# Reading a Nanobody's Interface with a Pseudomonadota Toxin

A tyrosine sits on a helix of our target, a toxin from Pseudomonadota, offering a ring to pack against and a hydroxyl to hydrogen bond with. What should a nanobody place around it?

Target sequence, possibly one domain of the toxin: MSSPNNYELIITDPARDDLGAIAAYTFTKWGEEQSTKYTEGLYKTIVNIANDPDTGKSRYGVPKVIKGRKSGRHVIFFRIIGQIIFIMRILHESMDHGRHL

Starting nanobody: EVQLVESGGGLVQAGDSLRLSCTASGRTLDWYTVAWFRQAPGKEREFVSVINRLFGTTDYADSVRGRFSISADSAKNTVYLQMNSLKPEDTAVYYCAVSKSLRKGGSVRVEEVDHWGQGTQVTVSS

Folding the sequences together gives this model.
């Protein structure tokens, strides 16, 4: 049965903190223009998750109910409960993801 | 924690325009559904308008459609409500509201609001 394209999206407080930290770090390292491009990529991936959550992948060391989708150098972790998608964390690809989930 | 400060309310005459601002601190509004509600004396809060920057959508209550316009300025972390052709019936306290629930379109119910501003009074005299 195909999902309707009206999933509700909730960005959790830890994920909001992750987004803020990524924006601050990228701004400091690369300046405003590159930071904006990078964070727009994160936005686009979150929208794509909302449109097609079944493309998320399981990752080693992470509970199976939590799926991940790569954007740039980060992975967006989410889980689906009914028609609600929870964005759990947005973690750098080099991190030990299981320890942060 | 997000904190919301409304401004721009005042006393105007029917037919005038007024621009309300809602500025946030603590969190960027880009990650929230942001709505305006209003409450006239003796009435319940009612939905006025909503913007969702993530999905790029806006919506309006029928009573204000075509007269009010909602917009955002991410650099200032601010959402605006441009109110044109004001009527005495628009007299109310206007509240900025945010919800962590993000959907494509549709109004926002009071039960979905996670944070409210303190409100700004708009009074439209005939």
């Amino acid at each position: 049965m195909s999902s309707p394209n009206n999933y509700e999206l909730i960005i959790t407080d830890p994920a909001r903190d992750d987004l803020g930290a990524i924006a601050a770090y990228t701004f400091t390292k690369w300046g405003e223009e590159q930071s904006t491009k990078y964070t727009e990529g994160l936005y686009k991936t979150i929208v794509n998750i909302a449109n097609d959550p079944d493309t998320g992948k399981s990752r080693y060391g992470v509970p199976k109910v939590i799926k991940g989708r790569k954007s740039g150098r980060h992975v967006i972790f989410f889980r689906i409960i009914g028609q609600i998608i929870f964005i759990m964390r947005i973690l750098h690809e080099s991190m030990d993801h299981g320890r942060h989930l | 924690e997000v904190q919301l400060v409304e401004s721009g309310g005042g006393l105007v005459q029917a037919g005038d325009s007024l621009r309300l601002s809602c500025t946030a601190s603590g969190r960027t509004l880009d990650w929230y559904t942001v709505a305006w509600f209003r409450q006239a004396p003796g009435k319940e809060r009612e939905f006025v308008s909503v913007i969702n920057r993530l999905f790029g959508t806006t919506d309006y209550a029928d009573s204000v459609r075509g007269r009010f316009s909602i917009s955002a300025d991410s650099a200032k972390n601010t959402v605006y409500l441009q109110m044109n052709s004001l009527k005495p019936e628009d007299t109310a306290v206007y509240y900025c509201a945010v919800s962590k629930s993000l959907r494509k379109g549709g109004s926002v119910r009071v039960e979905e609001v996670d944070h409210w501003g303190q409100g700004t009074q708009v009074t439209v005299s005939s």

Every structure and outcome here comes from computation, not from experiment. Numbering is sequential along each chain and follows no antibody scheme.

That tyrosine is target Tyr43. Initially, the binder's CDR1 and CDR2 loops meet it and nearby helical residues, while CDR3 runs along the target strand from Glu8 to Ile11. Each variant is compared with the parent sequence, the best design so far, and its changes carry forward only if it improves on that parent.

## p.Leu54His + p.Arg103Lys

What do a polar ring in CDR2 and a different cation in CDR3 bring?

Prediction: The pair is expected to reduce affinity. Binder His54 keeps target Tyr43 but loses leucine's contacts with Ile46 and Val47, while binder Lys103 still meets target Glu8. Lost hydrophobic packing is plausible, though neither change is isolated.

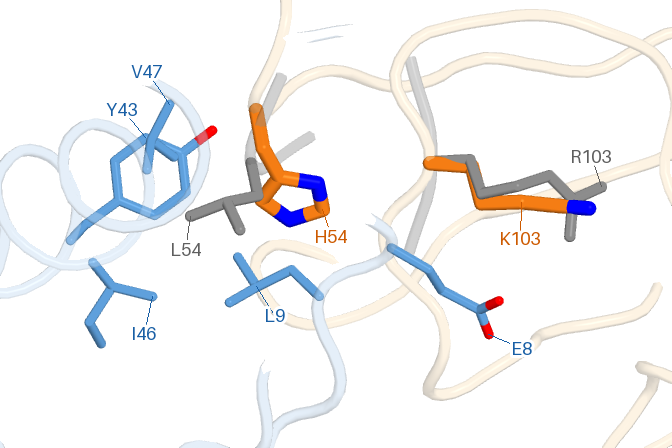
p.Leu54His + p.Arg103Lys, old side chains gray and new orange, with target Glu8, Tyr43, Ile46 and Val47 in blue. Only one of the repeated predictions is pictured each time, with dashes for its possible hydrogen bonds; only those that persist from model to model count as bonds in the text.

## p.Trp31Phe + p.Leu102Tyr

Suppose a CDR1 ring shrinks while CDR3 acquires one?

Prediction: Affinity is expected to fall. Binder Phe31 retains target Arg16, Leu19 and Tyr43 but loses Ile11, and binder Tyr102 preserves leucine's strand contacts. Binder Glu112 also approaches target Glu8, so repulsion may contribute.

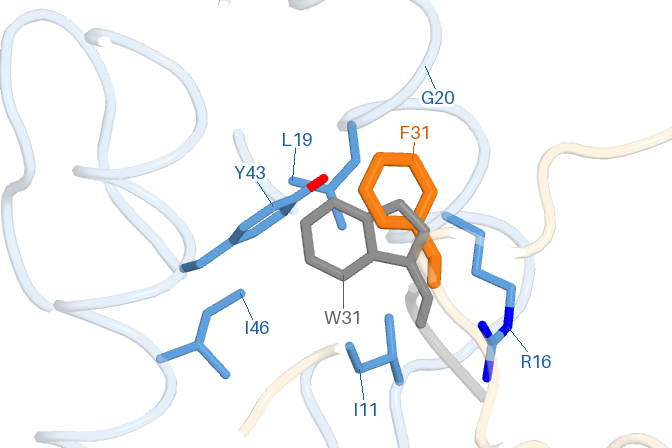
p.Trp31Phe among target Ile11, Arg16, Leu19 and Tyr43.

## p.Trp31Tyr + p.Lys104Leu + p.Ser107Thr

How does tyrosine at 31 fare alongside leucine and threonine in CDR3?

Prediction: These changes are expected to reduce affinity sharply. No reliable pose emerges. Leucine cannot reproduce the hydrogen bond from binder Lys104 to target Asn51, but we cannot divide the blame.

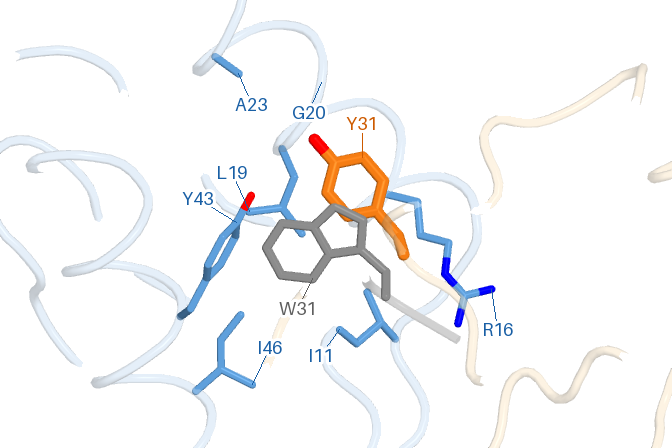
p.Trp31Tyr beside target Leu19, Gly20 and Tyr43.

## p.Phe55Tyr + p.Ser101Asp + p.Leu102Ile

What about a hydroxyl in CDR2, with an acid and a leucine isomer in CDR3?

Prediction: A large loss of affinity is expected. The binder's placement is uncertain. In the parent sequence, Ser101 hydrogen bonds to target Glu8, which aspartate might repel.

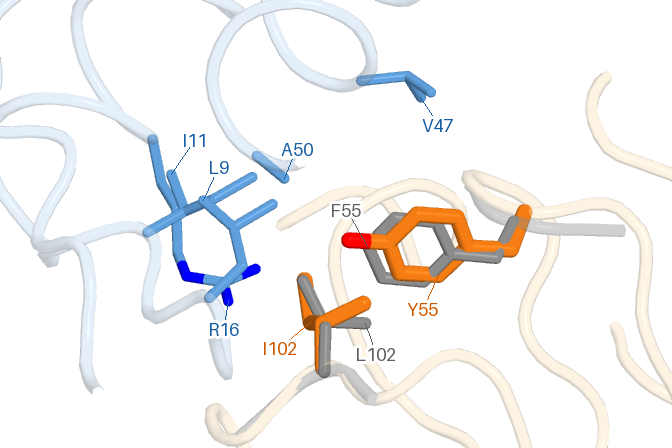
p.Phe55Tyr + p.Leu102Ile near target Leu9, Ile11, Val47 and Ala50.

## p.Lys100Ile + p.Ser101His + p.Leu102Ile

What happens when consecutive CDR3 residues change together?

Prediction: This variant is expected to enhance affinity. Binder position 100 trades its salt bridge with target Asp13 for glancing contact with Leu9, Ile10 and Arg16. Binder His101 and Ile102 preserve hydrogen bonds to target Glu8 and the Leu9 backbone, respectively.

Elsewhere, binder Trp31 loses target Ile11, and binder Arg53 gains a salt bridge to target Glu40. The benefit may therefore arise partly outside CDR3. All three changes enter the parent sequence.

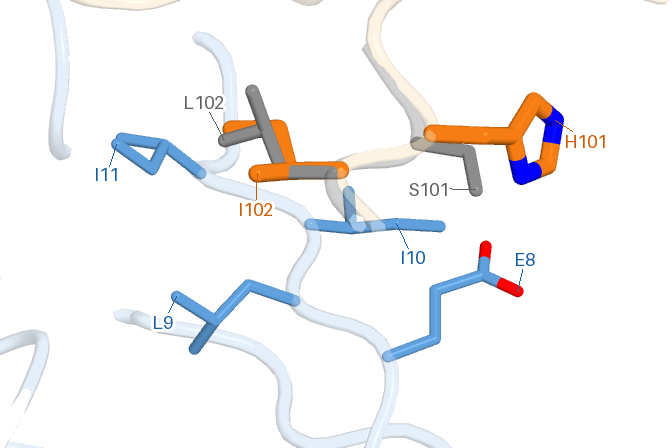
p.Ser101His + p.Leu102Ile along target Glu8 to Ile11.

## p.Asp30Ala + p.Phe55Trp

Now trim a CDR1 acid and enlarge a CDR2 ring: what follows?

Prediction: Lower affinity is expected. Binder Ala30 lets go of target Tyr43. Binder Trp55 meets target Ala50 and Asn51 but leaves Leu9 and Val47, and binder Lys104 loses its hydrogen bond. The larger ring may fit this hydrophobic patch poorly.

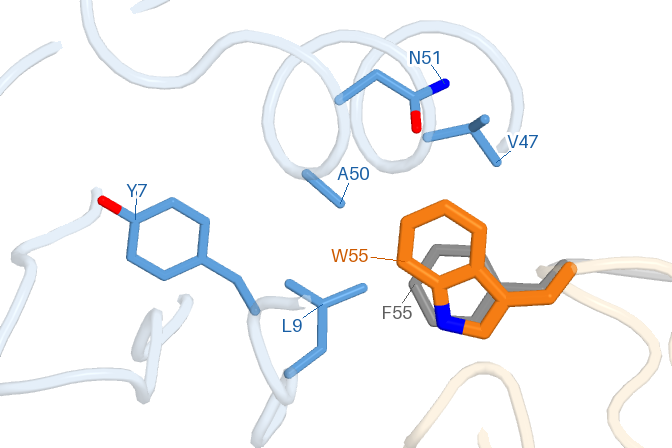
p.Phe55Trp with target Leu9, Val47, Ala50 and Asn51.

## p.Trp31Tyr + p.Leu54Ile

What if tyrosine at 31 comes with isoleucine in CDR2?

Prediction: Together they are expected to enhance affinity. Binder Tyr31 still lies against target Arg16, Leu19 and Tyr43, though without tryptophan's hydrogen bond to Tyr43. Binder Ile54 adds target Ile11, and binder Tyr32 gains a hydrogen bond to target Arg16.

Both changes carry forward. Tyr31 appeared earlier in a variant that fared badly, so a combined result is no verdict on each member.

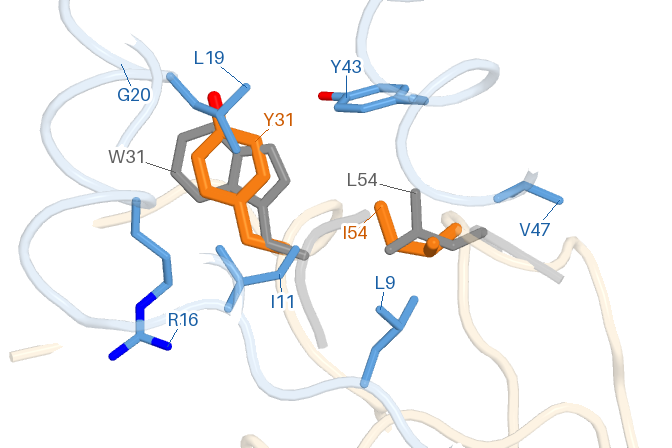
p.Trp31Tyr + p.Leu54Ile against target Ile11, Arg16, Leu19 and Tyr43.

## p.Tyr32Trp + p.Ile100Met + p.Ile102Val

How do a larger CDR1 ring and reshaped CDR3 hydrophobes compare?

Prediction: They are expected to reduce affinity greatly. Binder Trp32 lacks tyrosine's hydrogen bond to target Arg16, and the shorter binder Val102 misses target Ile11. Either loss could matter, while binder Met100 keeps target Ile10.

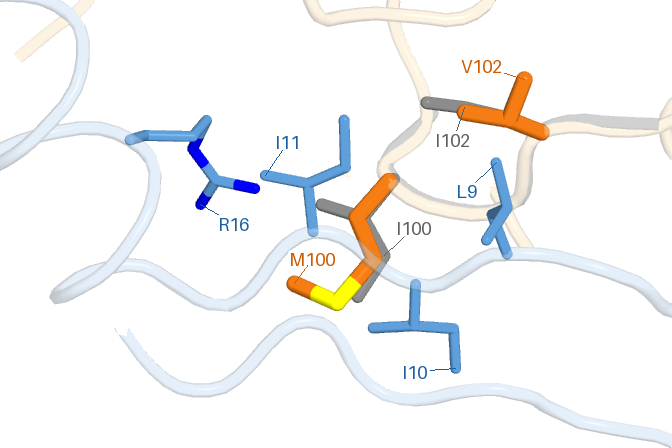
p.Ile100Met + p.Ile102Val beside target Leu9, Ile10 and Ile11.

## p.Tyr31Trp + p.Ile102Leu

What comes of restoring these starting residues?

Prediction: Affinity is expected to stay about level. Binder Trp31 adds contact with target Gly20 and a hydrogen bond to Tyr43, while binder Leu102 matches isoleucine on the strand. Extra contacts need not mean improvement, and the parent sequence stands.

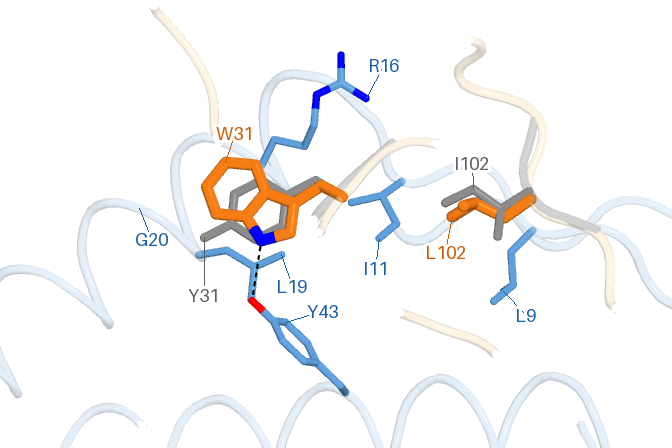
p.Tyr31Trp + p.Ile102Leu with target Leu9, Ile11, Gly20 and Tyr43.

## p.Arg27Ser + p.Thr28Ser

What do two serines do early in CDR1?

Prediction: Enhanced affinity is expected. Binder Arg27 forms a salt bridge with target Asp17 but sits near the positive Arg16, which serine only brushes. Binder position 28 has no lasting contact either way.

Hydrogen bonds appear from binder Asp30 to target Tyr43 and from binder Tyr31 to the target Gly20 backbone. Relieving repulsion may let the loop settle. Both serines join the parent sequence.

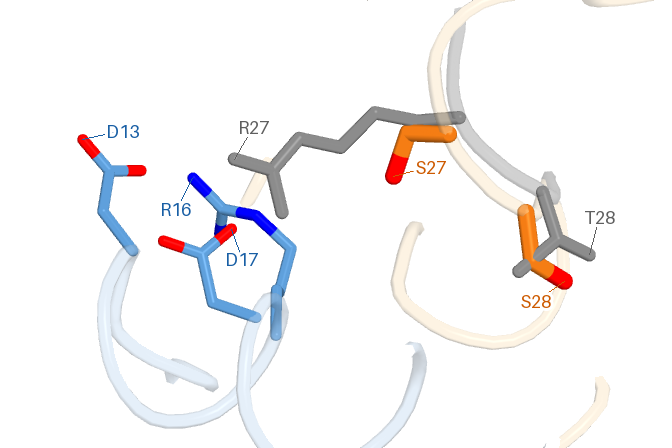
p.Arg27Ser + p.Thr28Ser near target Asp13, Arg16 and Asp17.

## p.Ser27Arg + p.Tyr31Lys

How does the target receive added positive charge in CDR1?

Prediction: A steep drop in affinity is expected. The complex cannot be modelled with confidence. Lysine removes the ring lying against target Leu19 and Tyr43, and both cations might repel target Arg16.

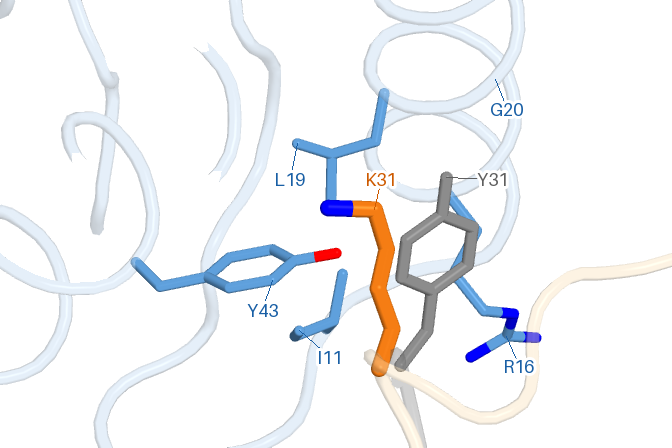
p.Tyr31Lys laid onto the earlier design's pose, with target Arg16, Leu19 and Tyr43.

## p.Asp30Thr + p.Tyr31Arg + p.Phe55Leu

And arginine at 31, with threonine beside it and leucine in CDR2?

Prediction: This set is expected to reduce affinity severely. Without a dependable pose, we can only suspect the removal of rings that cover target Leu19, Tyr43 and Val47 in the parent sequence.

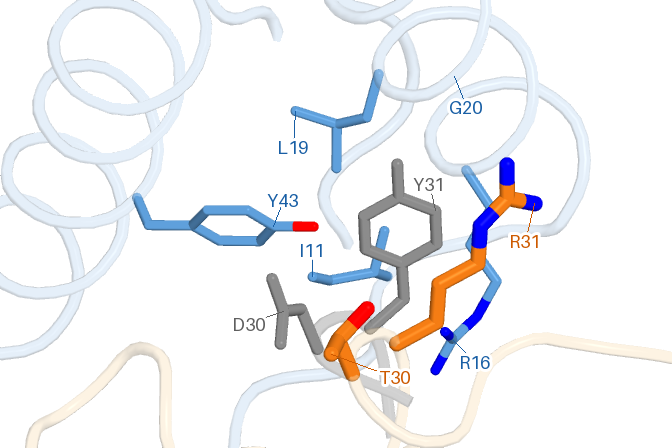
p.Asp30Thr + p.Tyr31Arg beside target Arg16, Gly20 and Tyr43.

## p.Asp30Leu + p.Tyr32Asn + p.Ile54Val

What if binder Tyr31 stays while its neighbours and position 54 change?

Prediction: Much weaker affinity is expected. Binder Leu30 and Asn32 disengage from target Tyr43 and Arg16, and binder Val54 loses target Ile11. The bonds to target Gly20 and Glu40 also vanish, suggesting that both loops loosen.

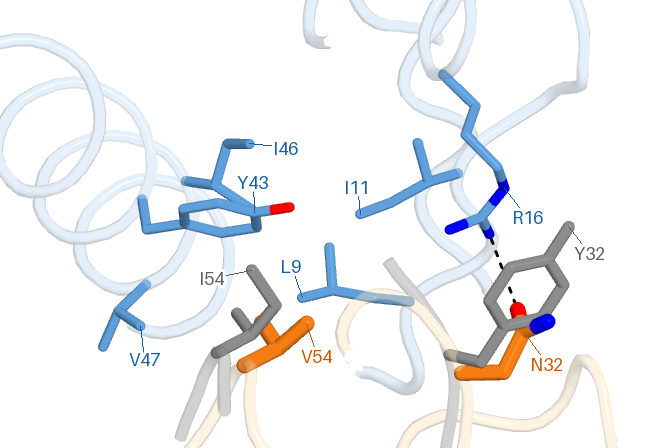
p.Tyr32Asn + p.Ile54Val with target Ile11, Arg16 and Tyr43.

## p.Ile100Arg + p.Ile102Ser

How do polar CDR3 side chains suit the target strand?

Prediction: They are expected to reduce affinity markedly. No trustworthy pose results. The binder's isoleucines cover target Leu9, Ile10 and Ile11, a greasy surface that probably offers little to a charge or a small hydroxyl.

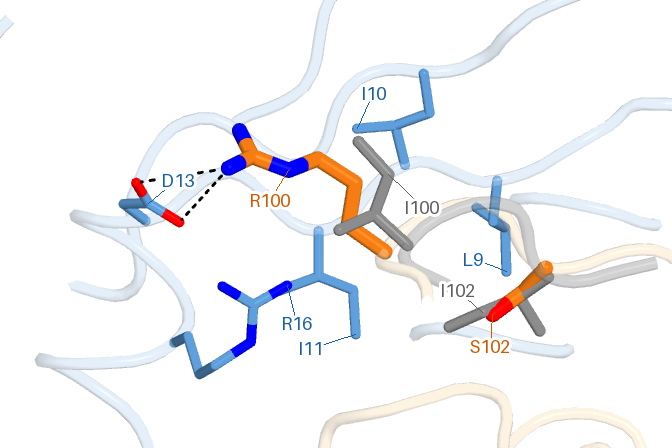
p.Ile100Arg + p.Ile102Ser near target Leu9, Ile10, Ile11 and Asp13.

## p.Arg53Lys + p.Lys104Leu

Suppose we exchange a CDR2 cation and remove one from CDR3?

Prediction: Affinity is expected to decline. Binder Lys53 keeps arginine's contacts with target Glu40 and Tyr43, whereas binder Leu104 gives up the hydrogen bond to target Asn51. That is the visible loss, although either change could contribute.

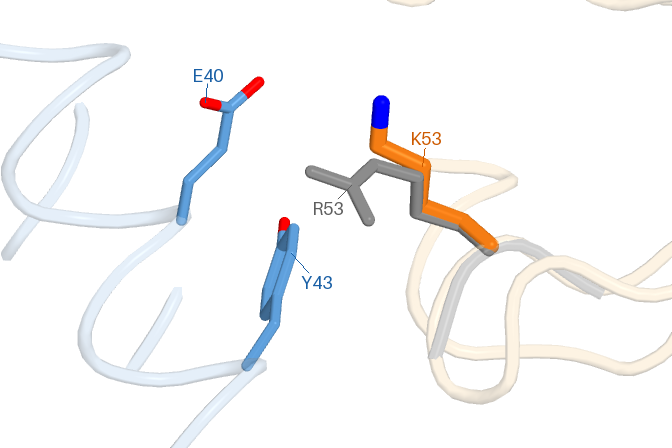
p.Arg53Lys facing target Glu40 and Tyr43.

## p.Tyr31Phe + p.Ile54Val + p.Ile102Leu

What does a conservative change in each loop add up to?

Prediction: The combination is expected to reduce affinity substantially. Binder Phe31 has no hydroxyl for target Gly20, binder Val54 only grazes the hydrophobic surface, and binder Asp30 loses its hydrogen bond to target Tyr43. Binder Leu102 keeps the strand contacts, making the other changes likelier causes.

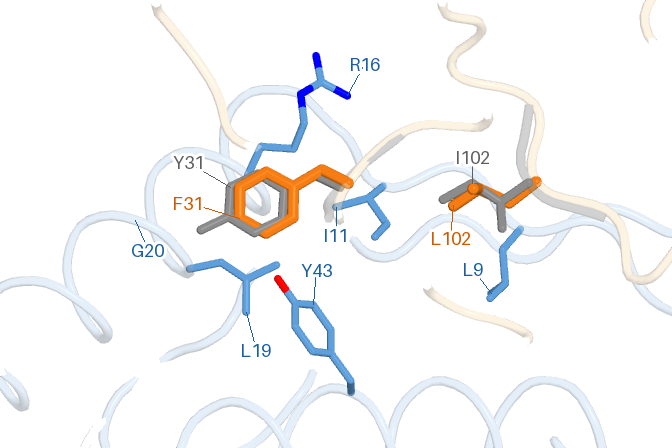
p.Tyr31Phe + p.Ile102Leu among target Leu9, Ile11, Gly20 and Tyr43.

## p.Tyr31Lys + p.Tyr32Thr

What happens when lysine and threonine replace the CDR1 tyrosines?

Prediction: Far lower affinity is expected. The binder finds no convincing placement, plausibly because both rings lie against target Arg16 in the parent sequence and both supply hydrogen bonds.

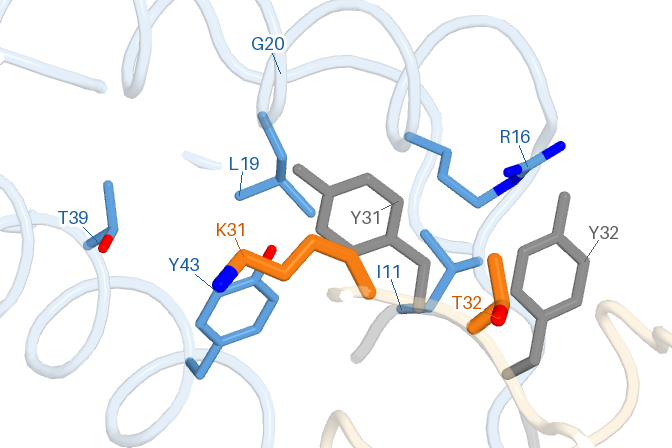
p.Tyr31Lys + p.Tyr32Thr near target Arg16, Leu19, Gly20 and Tyr43.

## What does this target want from a binder?

The best design carries p.Arg27Ser + p.Thr28Ser + p.Trp31Tyr + p.Leu54Ile + p.Lys100Ile + p.Ser101His + p.Leu102Ile. Together these are expected to enhance affinity greatly over the start, and the interface is modelled with confidence.

Final nanobody: EVQLVESGGGLVQAGDSLRLSCTASGSSLDYYTVAWFRQAPGKEREFVSVINRIFGTTDYADSVRGRFSISADSAKNTVYLQMNSLKPEDTAVYYCAVSIHIRKGGSVRVEEVDHWGQGTQVTVSS

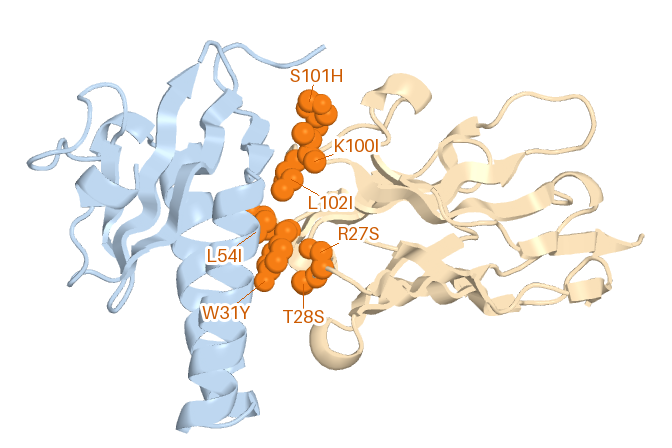
The final complex, target pale blue and binder pale orange, with side chains that differ from the start as orange spheres.

In CDR1, the predictions favor an aromatic that can hydrogen bond at 31, tyrosine or tryptophan, against target Arg16, Leu19 and Tyr43. Binder Asp30 and Tyr32 flank it, bonding to target Tyr43 and Arg16. Serines at 27 and 28 are favored as a pair.

In CDR2, they favor Ile54 and Phe55 on the hydrophobic surface around target Leu9, Ile11 and Val47, with binder Arg53 reaching target Glu40.

In CDR3, they favor isoleucine or leucine at 102, pairing backbones with target Leu9 and covering Ile11. Binder Ile100 meets target Ile10, binder His101 and Arg103 engage target Glu8, and binder Lys104 bonds to target Asn51.

The predictions disfavor variants with a cation at 31, an acid facing target Glu8, shorter side chains at 54 or 102, or replacements for binder Asp30, Tyr32, Phe55 or Lys104. Because every variant combines changes, each single-position preference remains an inference.